The starting design is a 116-residue nanobody directed at an HPr family phosphocarrier protein from Bacillaceae, possibly a single domain of it.

Target sequence: MYEIISSDLKINKKLPITQIMALYQTVRNYDGNVYFLSNHKVIDAAKLSKLVSLMLTLNEKSSIKVVIEGQKVQNMINKVTNCCGTAAEKNQNNYKFYVNPTDTVQIL

Starting nanobody: EVQLVESGGGQVETGGSLRLSCQASGSSDDIEDYAWFRQRPGKEREFVATIDVDDGETTYGSSVKGRFTISRDNAKSTVYLQMNSLKPEDTAVYYCYAQTRSSYSWGQGTQVTVSS

Predicted complex (target, then binder):
């Protein structure tokens, strides 16, 4: 089943570069797409320059939204949150959609 | 698979300049991003700069922004790091990094030493 999930993350402290690279590799190994939404920007987490730029500019208590599309999106959102370690708080309000593979869905 | 070989390291006085090169070979046409990292004595490896192969977008670490420039030559499968206004704090082993769709490679590293 092709799914879309979104979740809000609150960043409590900056991620060290080792954690940013672990997140990046987790995204690159996922057969789907991962986006971060921050300050009216949509960041493709599979682009190293964009992910690093976002993560290095986040301040303490920054809030970002993650959007994941593909299969097993609940498992993937958990992986993304775990890569953030103690730097982020999980949001209890996740929004999940189900789509057929033949439907057209615009996600920015 | 991609192999990366750095060159251009060495010793330079404070305020001097160096240009690092990283030659990619093997499946180098599959590279989507290049980056430079460094490891200073007694420190964890840190981000220096990255360049996106498709759109040329660059990002720099705060300690090097304005002094270092990453660039690329598509025809030669080579990425460069121009380092200007060098400081003793820039003394480190510099590593080239390349990312393909689902694989990555590190170079062996090249030593840069900035003397006072």
């Amino acid at each position: 089943m092709y799914e879309i999930i979104s979740s809000d993350l609150k960043i409590n402290k900056k991620l060290p570069i080792t954690q940013i690279m672990a997140l990046y590799q987790t995204v690159r190994n996922y057969d789907g797409n991962v986006y971060f939404l921050s300050n009216h920007k949509v960041i493709d987490a599979a682009k190293l320059s964009k992910l690093v730029s976002l993560m290095l500019t986040l301040n303490e208590k920054s809030s970002i939204k993650v959007v994941i599309e593909g299969q097993k999106v609940q498992n993937m959102i958990n992986k993304v949150t775990n890569c953030c370690g103690t730097a982020a708080e999980k949001n209890q309000n996740n929004y999940k959609f189900y789509v057929n593979p033949t439907d057209t869905v615009q996600i920015l | 698979e991609v192999q990366l070989v750095e060159s251009g390291g060495g010793q330079v006085e404070t305020g001097g300049s160096l240009r690092l090169s990283c030659q990619a070979s093997g499946s180098s046409d599959d590279i989507e991003d290049y980056a430079w990292f460094r490891q200073r004595p007694g420190k964890e490896r840190e981000f220096v700069a990255t360049i996106d192969v498709d759109d040329g977008e660059t990002t720099y670490g705060s300690s090097v922004k304005g002094r270092f420039t990453i660039s690329r030559d598509n025809a030669k499968s080579t990425v460069y790091l121009q380092m200007n206004s060098l400081k003793p704090e820039d003394t480190a082993v510099y590593y080239c990094y390349a990312q393909t769709r689902s694989s990555y490679s590190w170079g062996q590293g090249t030593q840069v030493t900035v003397s006072s």

Residues are numbered sequentially along each chain, not by an antibody scheme. All structures here are predictions, and each outcome is computed from the modelled interface rather than measured.

The nanobody lies against a mostly helical surface. Its framework residues Phe37 and Phe47 together cover the target's Ile17, Met21, Val52 and Leu56. In CDR2, Asp54 pairs with target Lys47, and Asp55 and Glu57 with target Lys50. CDR3 runs along target Tyr24, Gln25 and Arg28, and that arginine also forms a salt bridge with Glu32 of CDR1.

## Variant 1: position 59

Isoleucine goes in place of Thr59, a CDR2 residue that hydrogen-bonds to the backbone of target Ser49 and rests against Ser53. The modelled interface deteriorates, and the mutation is dropped. The variant cannot be placed reliably on the target. Isoleucine has no hydroxyl, so the loss of that hydrogen bond may be responsible.

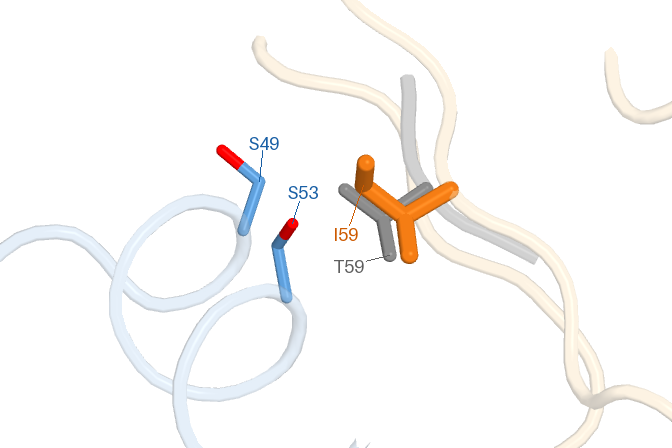
Isoleucine in place of Thr59 near target Ser49 and Ser53, with the old side chain gray, the new one orange and the target's residues blue. Here and below, any dashes link polar atoms that lie close in one sampled model; only those that persist from model to model count as bonds in the text.

## Variant 2: position 99

Glutamate in place of Gln99 puts a charge in CDR3, where the glutamine lies against target Tyr24 and Arg28 and hydrogen-bonds to Gln25. Predicted affinity falls, so the starting design stays. Glu99 forms a salt bridge with target Arg28 and a hydrogen bond to Tyr24, and binder Asp52 reaches target Lys50. However, the binder's hydrogen bonds to target Gln25 and the Ser49 backbone disappear, which may outweigh the new charge pairs.

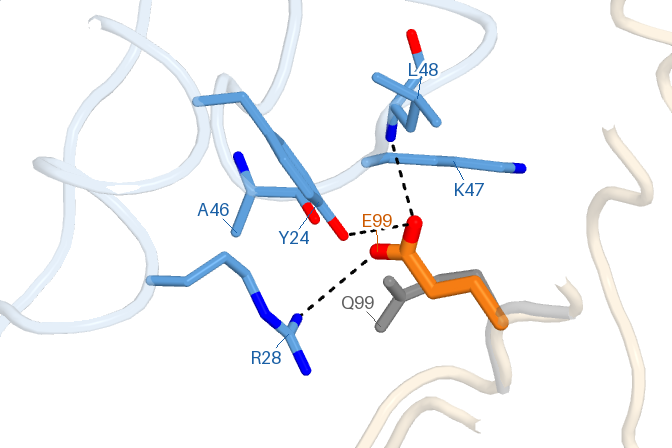
Glutamate in place of Gln99 among target Tyr24, Arg28, Ala46, Lys47 and Leu48, with the old binder laid onto the new pose.

## Variant 3: positions 100 and 102

CDR3 takes proline in place of Thr100 and valine in place of Ser102. The threonine's backbone hydrogen-bonds to target Arg28, while the serine only grazes Arg28 and Asn29. Computed binding goes down sharply, and neither mutation is kept. No dependable pose emerges. Proline may distort the backbone that meets the arginine, though the valine could also contribute.

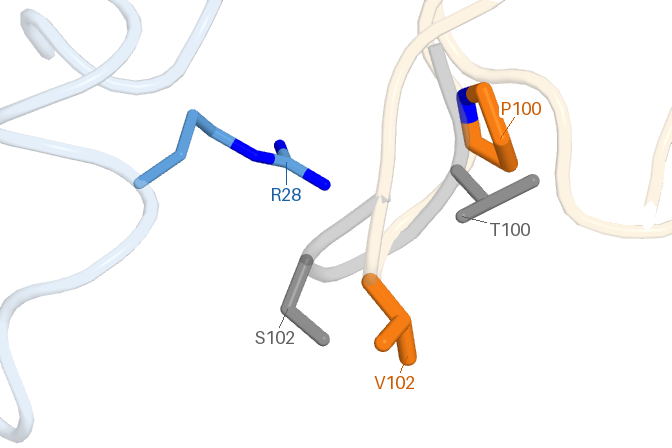
Proline in place of Thr100 and valine in place of Ser102, beside target Arg28.

## Variant 4: positions 99 and 104

Isoleucine in place of Gln99 comes with tryptophan in place of Tyr104. Both original CDR3 residues touch target Gln25, and the glutamine also meets Tyr24 and Arg28. The pair is predicted to be severely damaging and is discarded. The binder's placement becomes uncertain. Either the missing amide or the larger ring could be the cause.

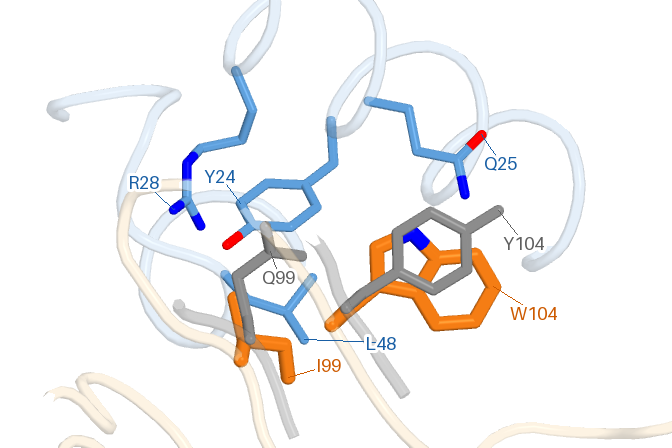
Isoleucine in place of Gln99 and tryptophan in place of Tyr104, with target Tyr24, Gln25, Arg28 and Leu48.

## Variant 5: positions 35 and 55

This variant has asparagine in place of Ala35, a CDR1 residue that just brushes target Leu48, and glutamate in place of Asp55, which pairs with target Lys50. Predicted affinity falls, leaving the starting design ahead. The model settles on no convincing pose. Since glutamate preserves the charge, its extra length or a polar group beside the leucine might be the difficulty.

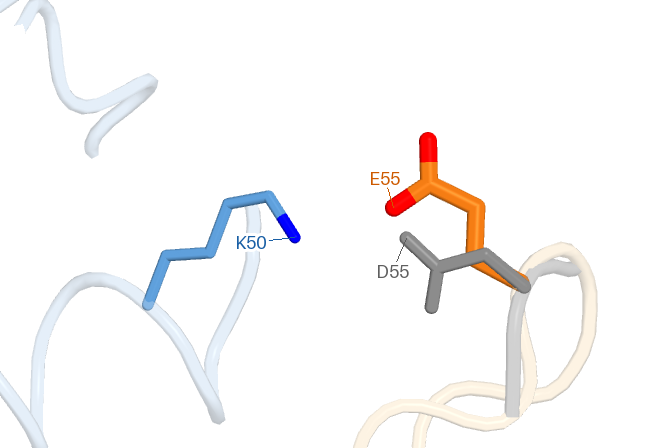
Glutamate in place of Asp55 near target Lys50, with the variant laid onto the earlier design's pose.

## Variant 6: position 52

Glutamine goes in place of Asp52, a CDR2 residue in marginal contact with target Lys47 and Ser49. The mutation is predicted to be tolerated, with no clear gain, and is not adopted. Gln52 lies against that lysine and hydrogen-bonds to the serine. These contacts may merely compensate for removing an acid from a lysine-rich area.

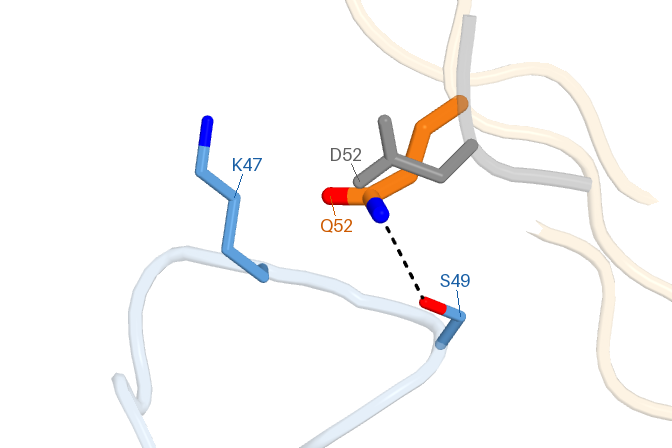
Glutamine in place of Asp52, with target Lys47 and Ser49.

## Variant 7: positions 97 and 102

CDR3 receives phenylalanine in place of Tyr97 and threonine in place of Ser102. The tyrosine sits against target Met21 and Leu48 and hydrogen-bonds to Gln25, while the serine hardly reaches Arg28 and Asn29. The modelled interface improves greatly, making this the best design so far.

Phe97 now lies against target Tyr24 and Leu48, and Thr102 only skims Arg28. Binder Asp33 gives up its packing against target Leu48 and gains a salt bridge with Lys47 and hydrogen bonds to Ser49. The links from binder Glu32 to target Arg28 and from binder Thr59 to the target's Ser49 backbone are lost. Removing the tyrosine hydroxyl plausibly lets the ring settle into a hydrophobic patch and the loops reseat, but neither mutation is tested alone.

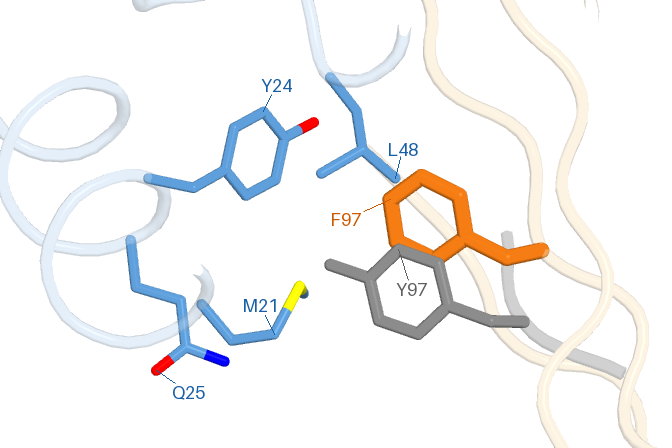
Phenylalanine in place of Tyr97 among target Met21, Tyr24, Gln25 and Leu48.

## Variant 8: positions 99 and 103

Threonine in place of Gln99 is combined with glutamine in place of Ser103. In the best design so far, Gln99 touches target Tyr24 and Lys47 and hydrogen-bonds to Tyr24 and the backbone of Ala46 and Leu48. The backbone of Ser103 bonds to target Arg28. Computed binding goes down, and both mutations are set aside. Thr99 merely rests on target Leu48, and Gln103 loses the bond to the arginine. Threonine is probably too short to replace the amide, although either loss could matter.

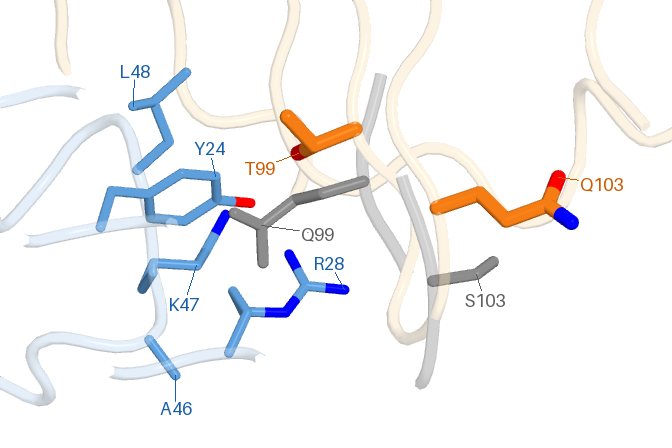
Threonine in place of Gln99 and glutamine in place of Ser103, with target Tyr24, Arg28, Ala46, Lys47 and Leu48.

## Variant 9: positions 33 and 59

Here glycine stands in place of Asp33, and proline in place of Thr59. The aspartate, in CDR1, pairs with target Lys47 and hydrogen-bonds to Ser49 and the backbone of Leu48 and Ser49. The threonine rests on target Ser53. Predicted affinity falls steeply, and the variant is rejected. Pro59 still touches Ser53, but Gly33 makes no lasting contact, and binder Asp52 loses its salt bridges to target Lys47 and Lys50. The missing carboxylate at 33 seems the likelier cause, though proline may add strain.

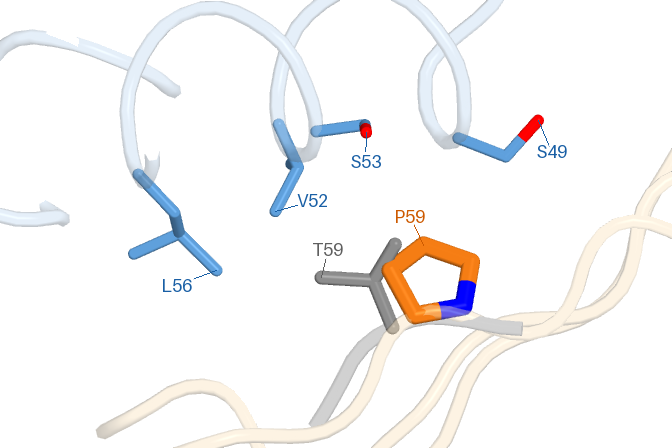
Proline in place of Thr59, with target Ser49, Val52, Ser53 and Leu56.

## Variant 10: positions 51 and 100

The mutations are leucine in place of Ile51, a CDR2 residue scarcely touching target Ser49, and glutamine in place of Thr100, whose backbone bonds to target Arg28. Computed binding is essentially unchanged, so neither is carried forward. Leu51 has no persistent contact, and Gln100 keeps the backbone bond. That suggests the main chain matters more than the side chain at position 100.

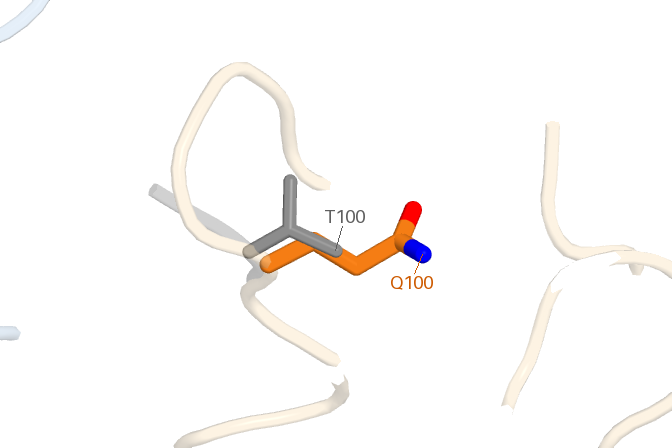
Glutamine in place of Thr100, with no target residue close enough to be drawn.

## Variant 11: positions 33 and 104

Phenylalanine goes in place of Asp33, the partner of target Lys47, Leu48 and Ser49. Histidine goes in place of Tyr104, which now lies against target Tyr24 and Arg28. The modelled interface deteriorates badly, and the pair is dropped. No trustworthy pose is found. A phenyl ring cannot reproduce the aspartate's polar bonds, which may explain the result, though the histidine's share is unknown.

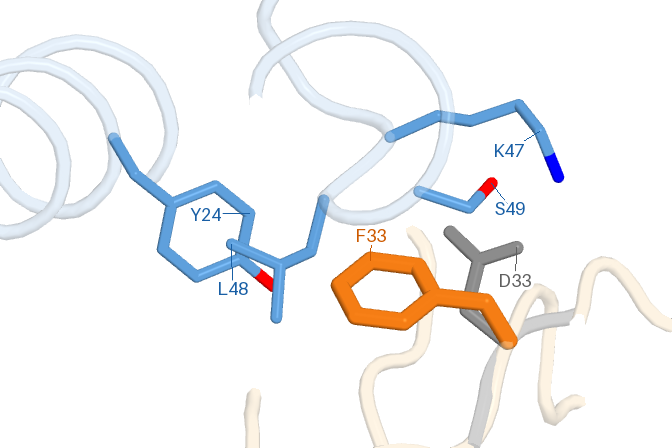
Phenylalanine in place of Asp33 near target Tyr24, Lys47, Leu48 and Ser49, with the variant laid onto the earlier design's pose.

## Variant 12: position 30

Glutamate in place of Asp30 lengthens a CDR1 side chain that has no regular contact with the target. Predicted affinity holds about level, and the aspartate is retained. Glu30 also stays clear of the target, probably explaining why the swap matters so little.

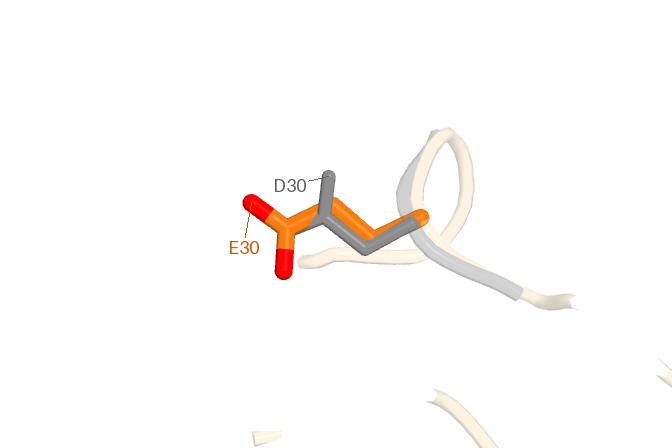
Glutamate in place of Asp30, with no target residue near enough to appear.

## Variant 13: position 33

Tryptophan is put in place of Asp33, which bonds to target Lys47, Ser49 and the Leu48 backbone. This is predicted to be highly damaging and is not kept. The model cannot position the binder with confidence. A bulky, uncharged ring seems poorly suited to a spot lined by a lysine, a hydroxyl and backbone groups.

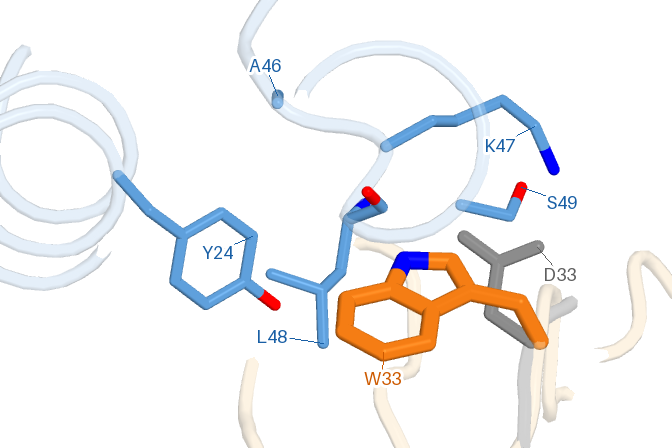
Tryptophan in place of Asp33 near target Tyr24, Ala46, Lys47, Leu48 and Ser49, with the variant laid onto the earlier design's pose.

## Variant 14: position 103

CDR3 takes tryptophan in place of Ser103, whose backbone hydrogen-bonds to target Arg28. Computed binding goes up, and this becomes the best design so far. Trp103 preserves the backbone bond without adding a steady contact, while binder Thr59 slips off target Ser53. The contacts do not explain the gain.

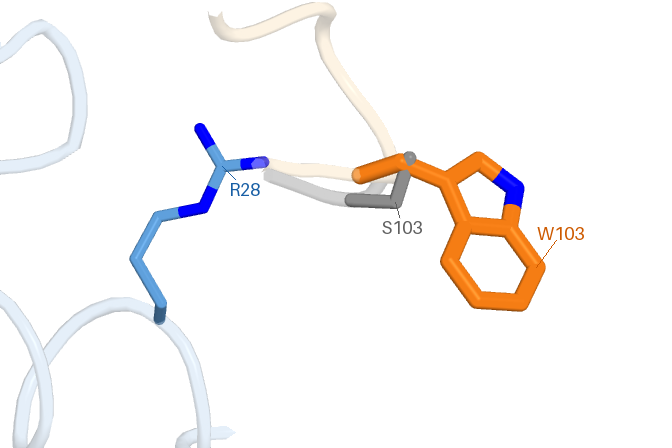
Tryptophan in place of Ser103, beside target Arg28.

## Variant 15: positions 55 and 102

Glycine in place of Asp55 accompanies leucine in place of Thr102. The aspartate pairs with target Lys50, and the threonine lightly touches target Arg28. The modelled interface deteriorates, so both original residues stay. Leu102 remains peripheral, Gly55 loses contact, and binder Asp33 and Asp52 both lose their salt bridges to target Lys47. A weakened acidic cluster is a reasonable explanation, although the mutations are not separated.

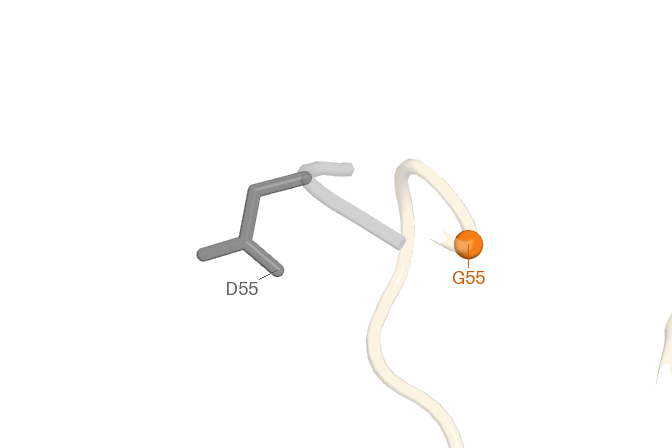
Glycine in place of Asp55, with the old binder laid onto the new pose and no target residue close enough to be drawn.

## Variant 16: positions 35 and 52

This variant carries methionine in place of Ala35, at the edge of target Leu48, and tyrosine in place of Asp52, which now bridges target Lys47 and Lys50. Predicted affinity falls a long way, and the variant is discarded. Its pose is unresolved. Both side chains are larger and one removes a charge, so crowding, lost salt bridges or both may be involved.

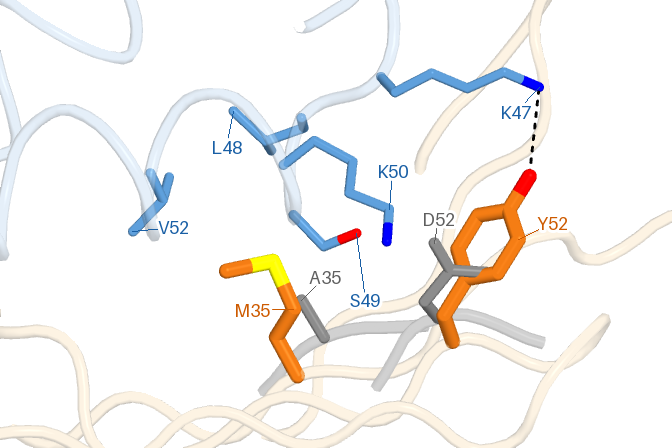
Tyrosine in place of Asp52 and methionine in place of Ala35, with target Lys47, Leu48, Ser49, Lys50 and Val52.

## Variant 17: position 33

Leucine in place of Asp33 puts a similarly branched but nonpolar side chain where the acid meets target Lys47, Leu48 and Ser49. Computed binding goes down heavily, and the aspartate stays. The binder adopts a different pose, with Leu33 against target Ser49 and Val52. Taken with the glycine, phenylalanine and tryptophan variants, this suggests that the site needs the carboxylate's polar bonds more than a particular size.

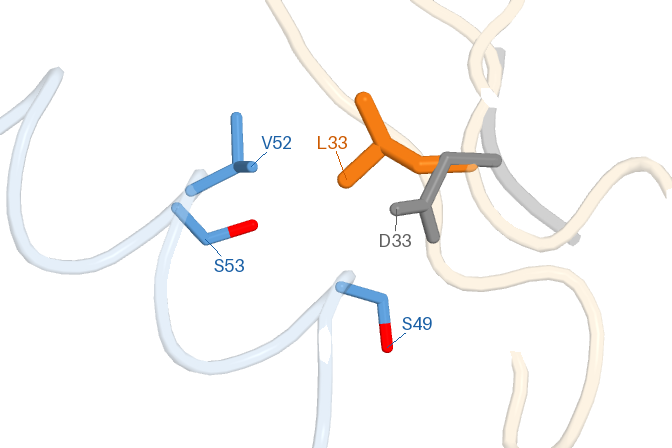
Leucine in place of Asp33 near target Ser49, Val52 and Ser53, with the old binder laid onto the new pose.

## Variant 18: position 32

Threonine goes in place of Glu32, a CDR1 residue that now forms a salt bridge with target Lys47. The mutation is predicted to be advantageous and is carried forward. Thr32 hardly touches the lysine, while binder Asp33 packs against it and loses its bond to the target's Leu48 backbone. With binder Asp33 and Asp52 already pairing with Lys47, another acid may have been redundant or electrostatically crowded.

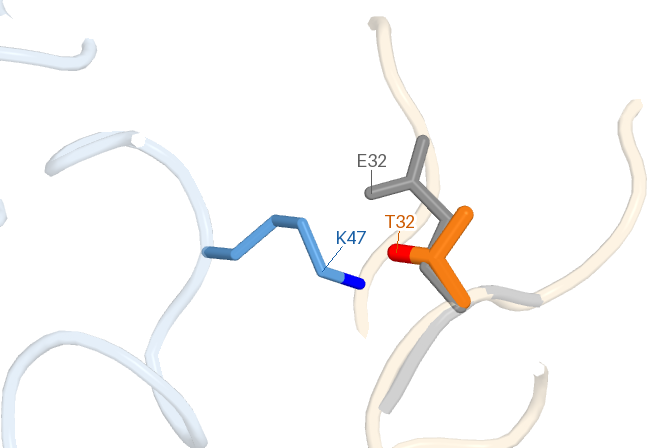
Threonine in place of Glu32, beside target Lys47.

## The final design

Variant 18 is the best overall. It has threonine in place of Glu32, phenylalanine in place of Tyr97, threonine in place of Ser102 and tryptophan in place of Ser103. Its interface is confidently modelled, and its predicted binding is far better than that of the starting design.

Final nanobody: EVQLVESGGGQVETGGSLRLSCQASGSSDDITDYAWFRQRPGKEREFVATIDVDDGETTYGSSVKGRFTISRDNAKSTVYLQMNSLKPEDTAVYYCFAQTRTWYSWGQGTQVTVSS

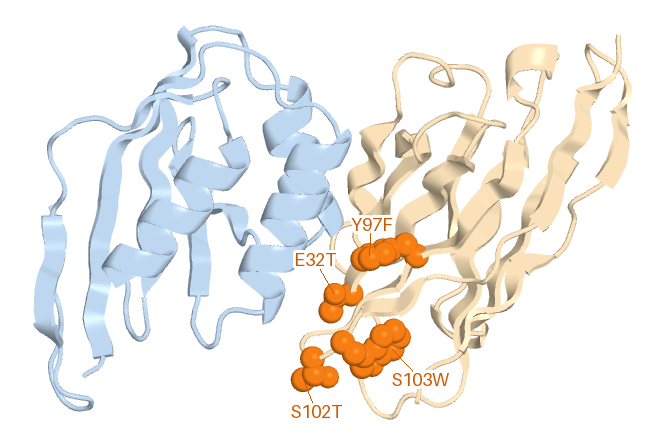
The whole final complex, with the target pale blue, the binder pale orange and the side chains that differ from the start as orange spheres.

## What this target wants

The predictions favor a compact acidic cluster facing target Lys47, Ser49 and Lys50. Binder Asp33 is its best-supported member, joined by Asp52, Asp55 and Glu57. Extra acid is not automatically helpful, since threonine does better than glutamate at binder position 32.

The target's nonpolar surface, formed by Ile17, Met21, Tyr24, Leu48, Val52 and Leu56, is covered by the binder's aromatic Phe37, Phe47, Phe97, Tyr104 and Trp106. Of these, only positions 97 and 104 are varied, and never alone. Binder position 99 appears to want glutamine, whose amide reaches target Tyr24 and the backbone of Ala46 and Leu48. Target Arg28 is held by the binder's backbone at 100, 101 and 103, and tryptophan is favored at 103.

The models argue most clearly against nonpolar residues at binder position 33 and against replacing Gln99, and they also disfavor isoleucine at 59. Paired mutations suggest caution with proline at 100, larger residues at 35, and loss of the acids at 52 and 55 in the final pose.